Designing a nanobody against the cyanobacterial ribulose bisphosphate carboxylase small subunit

Target, from the ribulose bisphosphate carboxylase small subunit of Cyanophyceae: MKRKACLLLATIQLSPEVVEQLQQLLSTGYHIGIEYADRRRFRTSSWKSAQSITASAQSDAIETVSAILSEHSGEYVRIIGIDPKAKRRVVEKIIQRPAS

Starting nanobody, numbered sequentially along its chain: QVQLVESGGGLVQAGGSLRLSCAASGSTSGIEAMGWYRQAPGKQRELVAAITSDGITKYADSVKGRFTISRGNAKNTVYLQMNSLSVEDTAVYYCAALLDEYDSSIRRDVYKFYWGQGTQVTVSS

This is the structural model for those sequences.
Amino acid sequence: MKRKACLLLATIQLSPEVVEQLQQLLSTGYHIGIEYADRRRFRTSSWKSAQSITASAQSDAIETVSAILSEHSGEYVRIIGIDPKAKRRVVEKIIQRPAS
Amino acid sequence: QVQLVESGGGLVQAGGSLRLSCAASGSTSGIEAMGWYRQAPGKQRELVAAITSDGITKYADSVKGRFTISRGNAKNTVYLQMNSLSVEDTAVYYCAALLDEYDSSIRRDVYKFYWGQGTQVTVSS
């Protein structure tokens, strides 16, 4: 399977809402942070940081988010939009929750 | 712009079959994949099946072996054959097209989803 086909399939598998959120952040020039938490950490708001996305390409964002969602299956995962000039979190959106 | 028109939904008894159709029109040259997503009440829209322009297919685990996606001769039409239906398959089914389009704000090509109106599939026990 060629890299373009793998990216296409990863895009198809992501929730459309996630793909649209990623594109909105990229179009605005914000950096994208990704955080995760198990159930205990979620209850105490003690999120851990995963890899950040600083590239401007949608493909890099999709590949990174897809990998993190797979690596942290069964955990909460959220996207953080970061204004790079102000160093300020402007978006926080949970994109994965544990089953029931 | 791409327009998608679905057909074939309806009410069917458990164990039965349905065949969904979707036709794309408009600026279809950029279509990289077409497929079906479904949404049950209170849930996010989820992948059911998709087929790429190269003919590579992907299925949700929950439908493998029961559902089959195929393309029509014109390549702008996709079909979803749904066999052995159960009540858990009840949802609104949306045809989707995924296009590779230029985004001038970032000066790069991006993938963008286009959607049909949705068709209700209801499986009774």

All structures and binding effects described here are computed predictions, not experimental measurements.

The binder's Ser105, in CDR3, hydrogen-bonds to target Ser27. Does the Ser105Arg variant enhance binding?

Result: No, predicted binding is essentially unaltered. Arginine also bonds to Ser27, and its extra length and charge seem to add nothing. The starting sequence remains the working design.

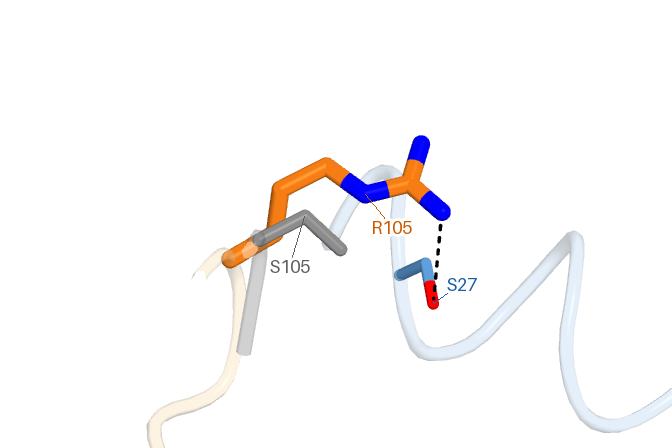
Ser105Arg beside target Ser27, with the old side chain in gray, the new one in orange and the target in blue. Throughout, dashed lines are the polar contacts of just the one model drawn; the text goes by what most predictions agree on, which may be fewer bonds.

The binder's Phe113, in CDR3, rests against target Pro16 and Val19. How does Phe113Arg affect recognition of the target?

Result: Predicted recognition suffers greatly, and Phe113 stays. The variant cannot be placed reliably on the target, so its contacts are unknown. A flexible, charged side chain is probably a poor substitute for a ring on this nonpolar patch.

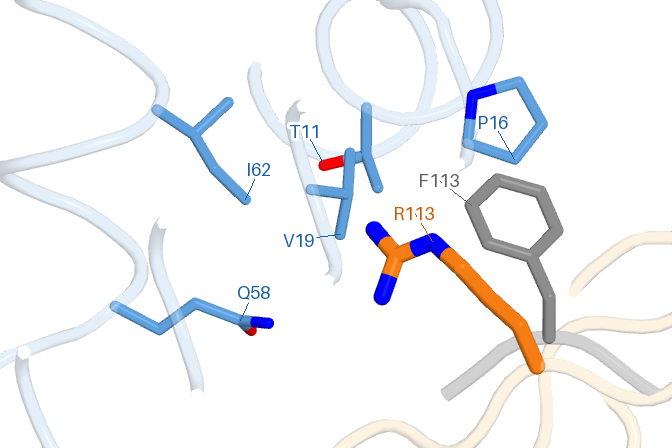
Phe113Arg laid onto the earlier design's pose, near target Thr11, Pro16, Val19, Gln58 and Ile62.

Tyr111 in CDR3 touches target Leu7, Leu8 and Thr11, and its backbone hydrogen-bonds to target Gln58. Might Tyr111Leu be expected to bind more poorly?

Result: No; it is predicted to bind better, and it becomes the working design. Leucine keeps all these contacts, while binder Glu32 gains packing against target Lys4. A compact aliphatic side chain may fit this leucine-rich helix more comfortably than tyrosine.

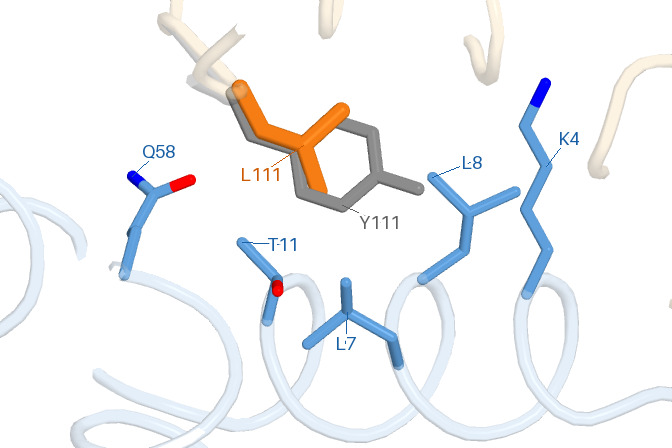
Tyr111Leu among target Lys4, Leu7, Leu8, Thr11 and Gln58.

Val110 in CDR3 lies against target Gln23 and Gln58. What does Val110Phe do to binding?

Result: It enhances predicted binding and is carried forward. Phenylalanine meets the same two glutamines, and binder Ser105 gains a hydrogen bond to the backbone of target Ser27. The broad ring probably covers the glutamine side chains more fully than valine can.

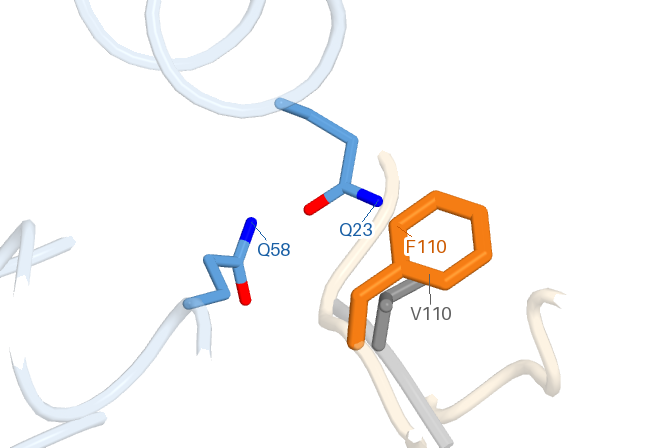
Val110Phe with target Gln23 and Gln58.

Lys58 in CDR2 only grazes target Leu9, Ile12 and Gln13, and Asp109 in CDR3 has no lasting target contact. What is the binding consequence of Lys58Met/Asp109Asn?

Result: Unaltered binding is predicted, and neither change is kept. Methionine settles against all three residues, while Asn109 still finds no partner. The added nonpolar contact brings no evident benefit in this pairing.

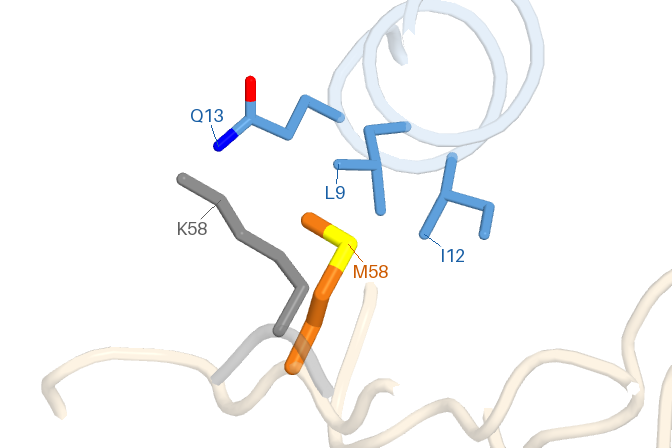
Lys58Met beside target Leu9, Ile12 and Gln13.

In CDR3, Arg108 hydrogen-bonds to target Ser56 and touches Ala57, while binder Phe110 covers target Gln23 and Gln58. Does Arg108Thr/Phe110Asn compromise recognition?

Result: Yes, modelled recognition is compromised, so the working design stands. Thr108 loses hold of the target loop, whereas Asn110 touches both glutamines and hydrogen-bonds to Gln23. Elsewhere, binder Asp103 loses its bond to target Ser27, binder Ser105 switches from that serine's backbone to its side chain, and binder Lys58 gains contact with target Leu9 and Gln13. Losing the ring may cost more than the new bond repays, but the two changes cannot be separated here.

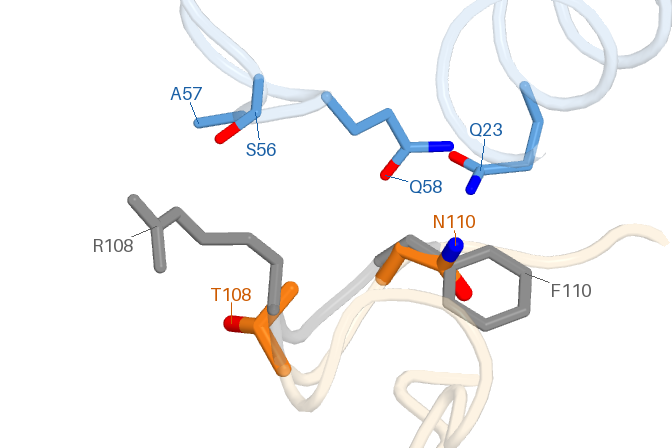
Arg108Thr/Phe110Asn with target Gln23, Ser56, Ala57 and Gln58.

Glu32 in CDR1 forms a salt bridge with target Lys4 and touches target Leu8. Does the Glu32Thr variant enhance binding?

Result: No, computed binding is about the same, and Glu32 stays. Threonine keeps the Leu8 contact but gives up the salt bridge, and binder Ser105 loses its bond to the target Ser27 backbone. The charge pair seems to contribute little, as is common when water competes for both partners.

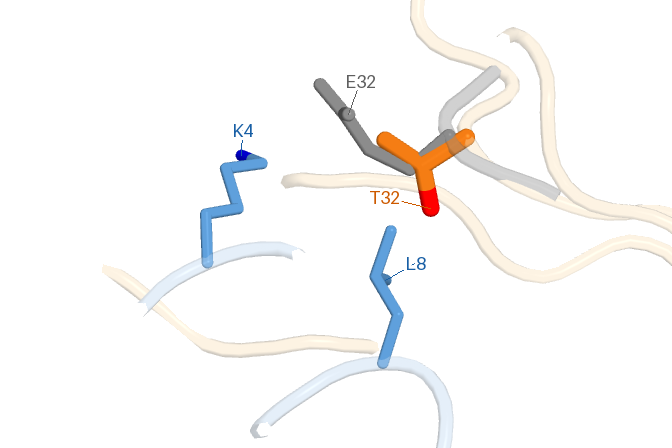
Glu32Thr beside target Lys4 and Leu8.

Asp103 in CDR3 hydrogen-bonds to Gln23 and Ser27 on a target helix. Could you help me understand the effect of Asp103Gln on recognition?

Result: Recognition is predicted to suffer, and the change is dropped. Glutamine merely brushes the two residues. Binder Ser105 also loses its bond to the Ser27 backbone, although binder Phe110 now reaches target Leu26. The short, charged aspartate probably bridges neighbouring helical turns in a way that the longer, neutral amide cannot.

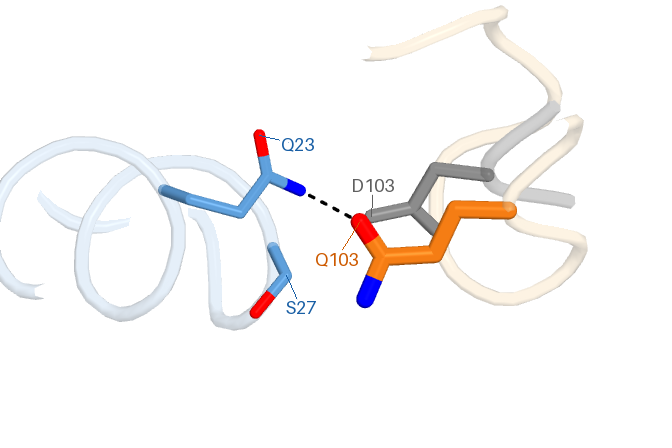
Asp103Gln with target Gln23 and Ser27.

Leu98 in CDR3 sits against target Thr11. Might the Leu98Ile variant bind more poorly?

Result: No; binding is expected to be similar, and Leu98 is retained. Isoleucine touches target Leu8 instead of Thr11. With size and hydrophobicity preserved, one contact appears to stand in for the other.

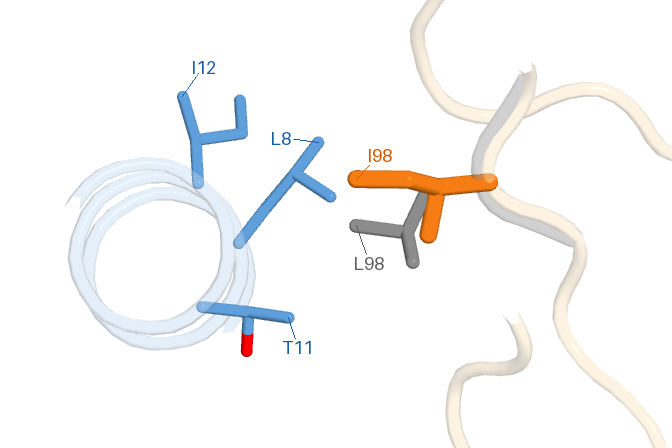
Leu98Ile near target Leu8, Thr11 and Ile12.

The binder's Glu32 still pairs with target Lys4 and leans on target Leu8. What does Glu32Asp do to binding?

Result: It leaves predicted binding essentially unchanged and is not adopted. Aspartate preserves the salt bridge and lies against both residues. Together with the threonine variant, this suggests that the position tolerates differences in both length and charge.

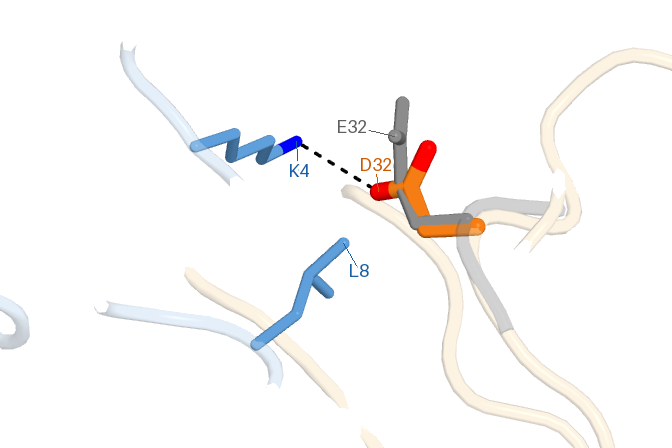
Glu32Asp beside target Lys4 and Leu8.

In CDR3, Ile106 touches target Leu26 and Ser27, and binder Phe113 now meets target Thr11, Pro16 and Val19. How would you summarise the binding consequence of Ile106Thr/Phe113Tyr?

Result: Enhanced binding is predicted, and both changes join the working design. Thr106 keeps only Leu26, and Tyr113 keeps Pro16 and Val19. Binder Lys58 gains a hydrogen bond to target Gln13, while binder Tyr37 loses one to the target Ile12 backbone. Binder Ser105 now rests on Ser27 without bonding to its backbone. Tyrosine preserves the ring that arginine lacks, and both changes add hydroxyls that may suit partly exposed sites, but neither can be credited alone.

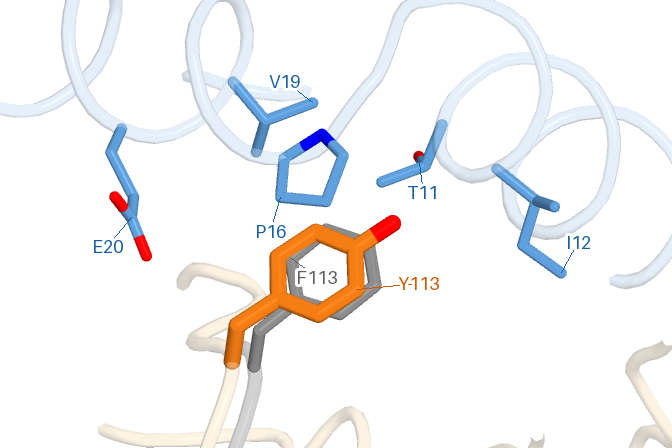
Phe113Tyr among target Thr11, Ile12, Pro16, Val19 and Glu20.

Ile56 in CDR2 contacts target Leu9. Does Ile56Val compromise recognition?

Result: No, modelled recognition is unaffected. Valine still reaches Leu9, so the extra carbon of isoleucine appears dispensable. The working design keeps Ile56.

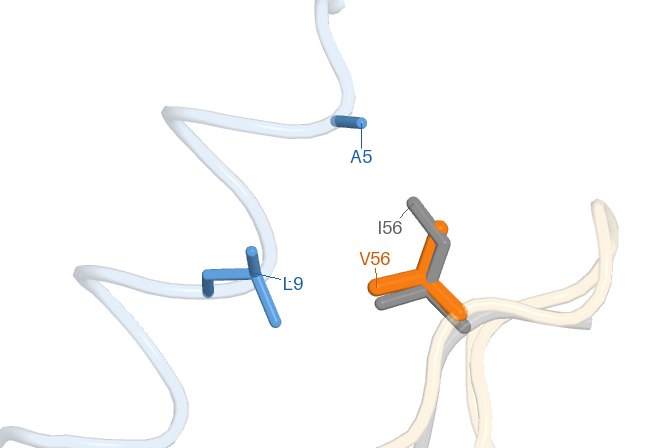
Ile56Val near target Ala5 and Leu9.

Ser53 in CDR2 makes no consistent contact with the target. Does the Ser53Asn variant enhance binding?

Result: No, predicted binding is unaltered, and Ser53 stays. Asparagine does not engage the target either, presumably because it lies too far away for its amide to find a partner.

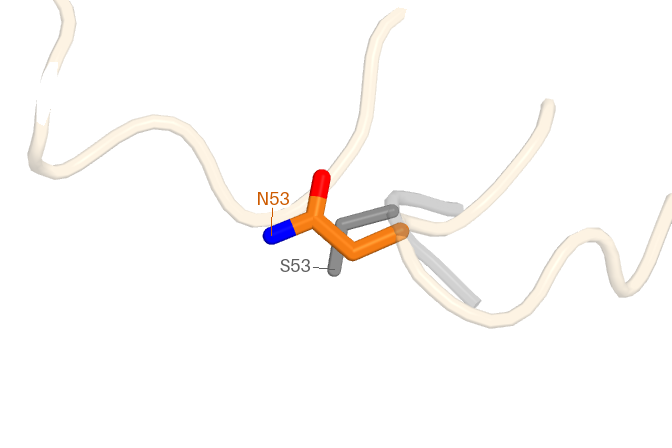
Ser53Asn, with no target residue close enough to be drawn.

The binder's Leu98 remains in contact with target Thr11. What effect does Leu98Phe have on how well the binder recognises the target?

Result: Predicted recognition suffers severely, and the change is discarded. Phenylalanine touches target Ile12 in place of Thr11, and binder Ala33 gains contact with target Leu8. These contacts alone do not explain so large a loss. Since isoleucine is tolerated, the ring may simply be too bulky for the space beside the helix.

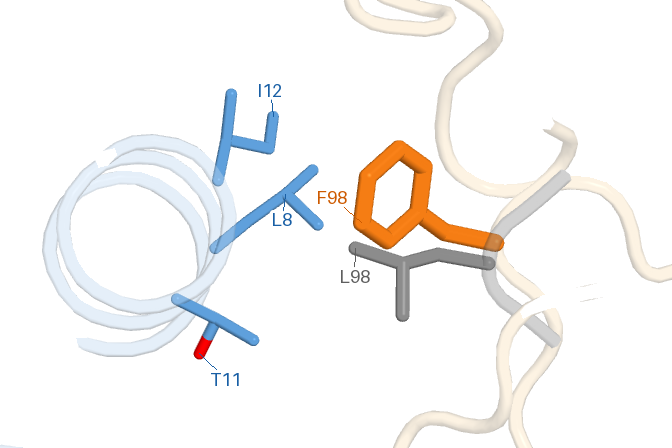
Leu98Phe near target Leu8, Thr11 and Ile12.

Binder Arg108 bonds to target Ser56 and touches Ala57, while binder Leu111 meets target Leu8 and Thr11 and bonds through its backbone to Gln58. Might the CDR3 variant Arg108Gly/Leu111Phe bind more poorly?

Result: No; similar binding is predicted, and neither change is kept. Gly108 has no stable target contact, while Phe111 keeps leucine's contacts and adds target Leu7. Target Ser27 gains contact with binder Thr106 but loses binder Ser105 and its bond to binder Asp103. Either the arginine matters little or gains offset its loss.

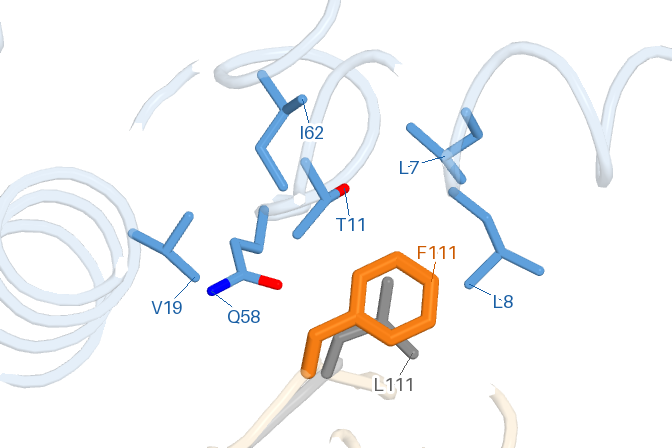
Leu111Phe among target Leu7, Leu8, Thr11, Val19, Gln58 and Ile62.

Asp100 in CDR3 has no persistent contact with the target. Can you explain what Asp100Arg does to binding?

Result: It enhances predicted binding and is carried forward. Arg100 has no persistent target contact either, but the binder's framework Arg45 gains a salt bridge with target Glu17. The effect is probably indirect, through altered overall charge or loop shape, though the contacts do not show how.

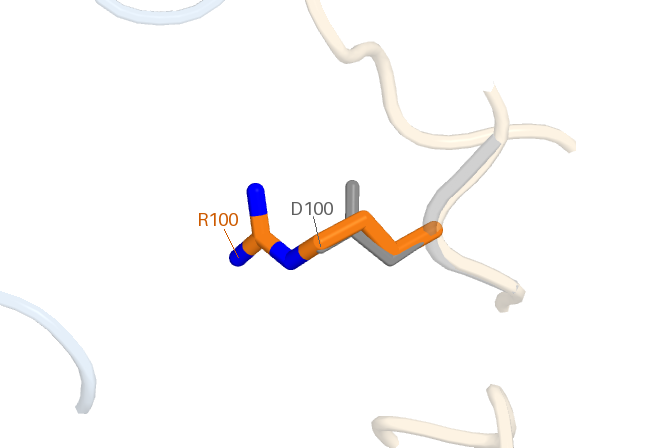
Asp100Arg, with no target residue near enough to be shown.

The best design overall carries Asp100Arg/Ile106Thr/Val110Phe/Tyr111Leu/Phe113Tyr. It is predicted to bind far better than the starting nanobody, and its interface is modelled with confidence.

Final sequence: QVQLVESGGGLVQAGGSLRLSCAASGSTSGIEAMGWYRQAPGKQRELVAAITSDGITKYADSVKGRFTISRGNAKNTVYLQMNSLSVEDTAVYYCAALLREYDSSTRRDFLKYYWGQGTQVTVSS

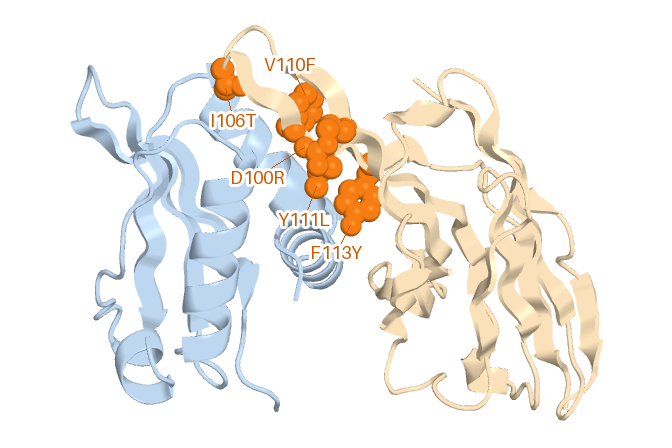
The whole final complex, with the target in pale blue, the binder in pale orange and the side chains that differ from the start as orange spheres.

What does this target want from a binder? The predictions favor a CDR3 that fits closely against its helices. That means leucine at binder position 111 against target Leu7, Leu8 and Thr11, although phenylalanine is tolerated in a paired change. It also means a medium aliphatic side chain at 98, phenylalanine at 110 over target Gln23 and Gln58, an aromatic ring at 113 on target Pro16 and Val19, and aspartate at 103 to bond with target Gln23 and Ser27. Binder Thr106 and Tyr113 are favored as a pair, and Arg100 helps without direct contact. Around these, binder Tyr37 and Trp115 meet target Pro16, and binder Leu47 and Ala50 meet target Ile12, though none of the four is varied.

Binder positions 32, 53, 56, 58, 105 and 109 accept the changes tried without predicted gain. The predictions argue against glutamine at 103 and against threonine at 108 combined with asparagine at 110, and most strongly against arginine at 113 or a bulky phenylalanine at 98.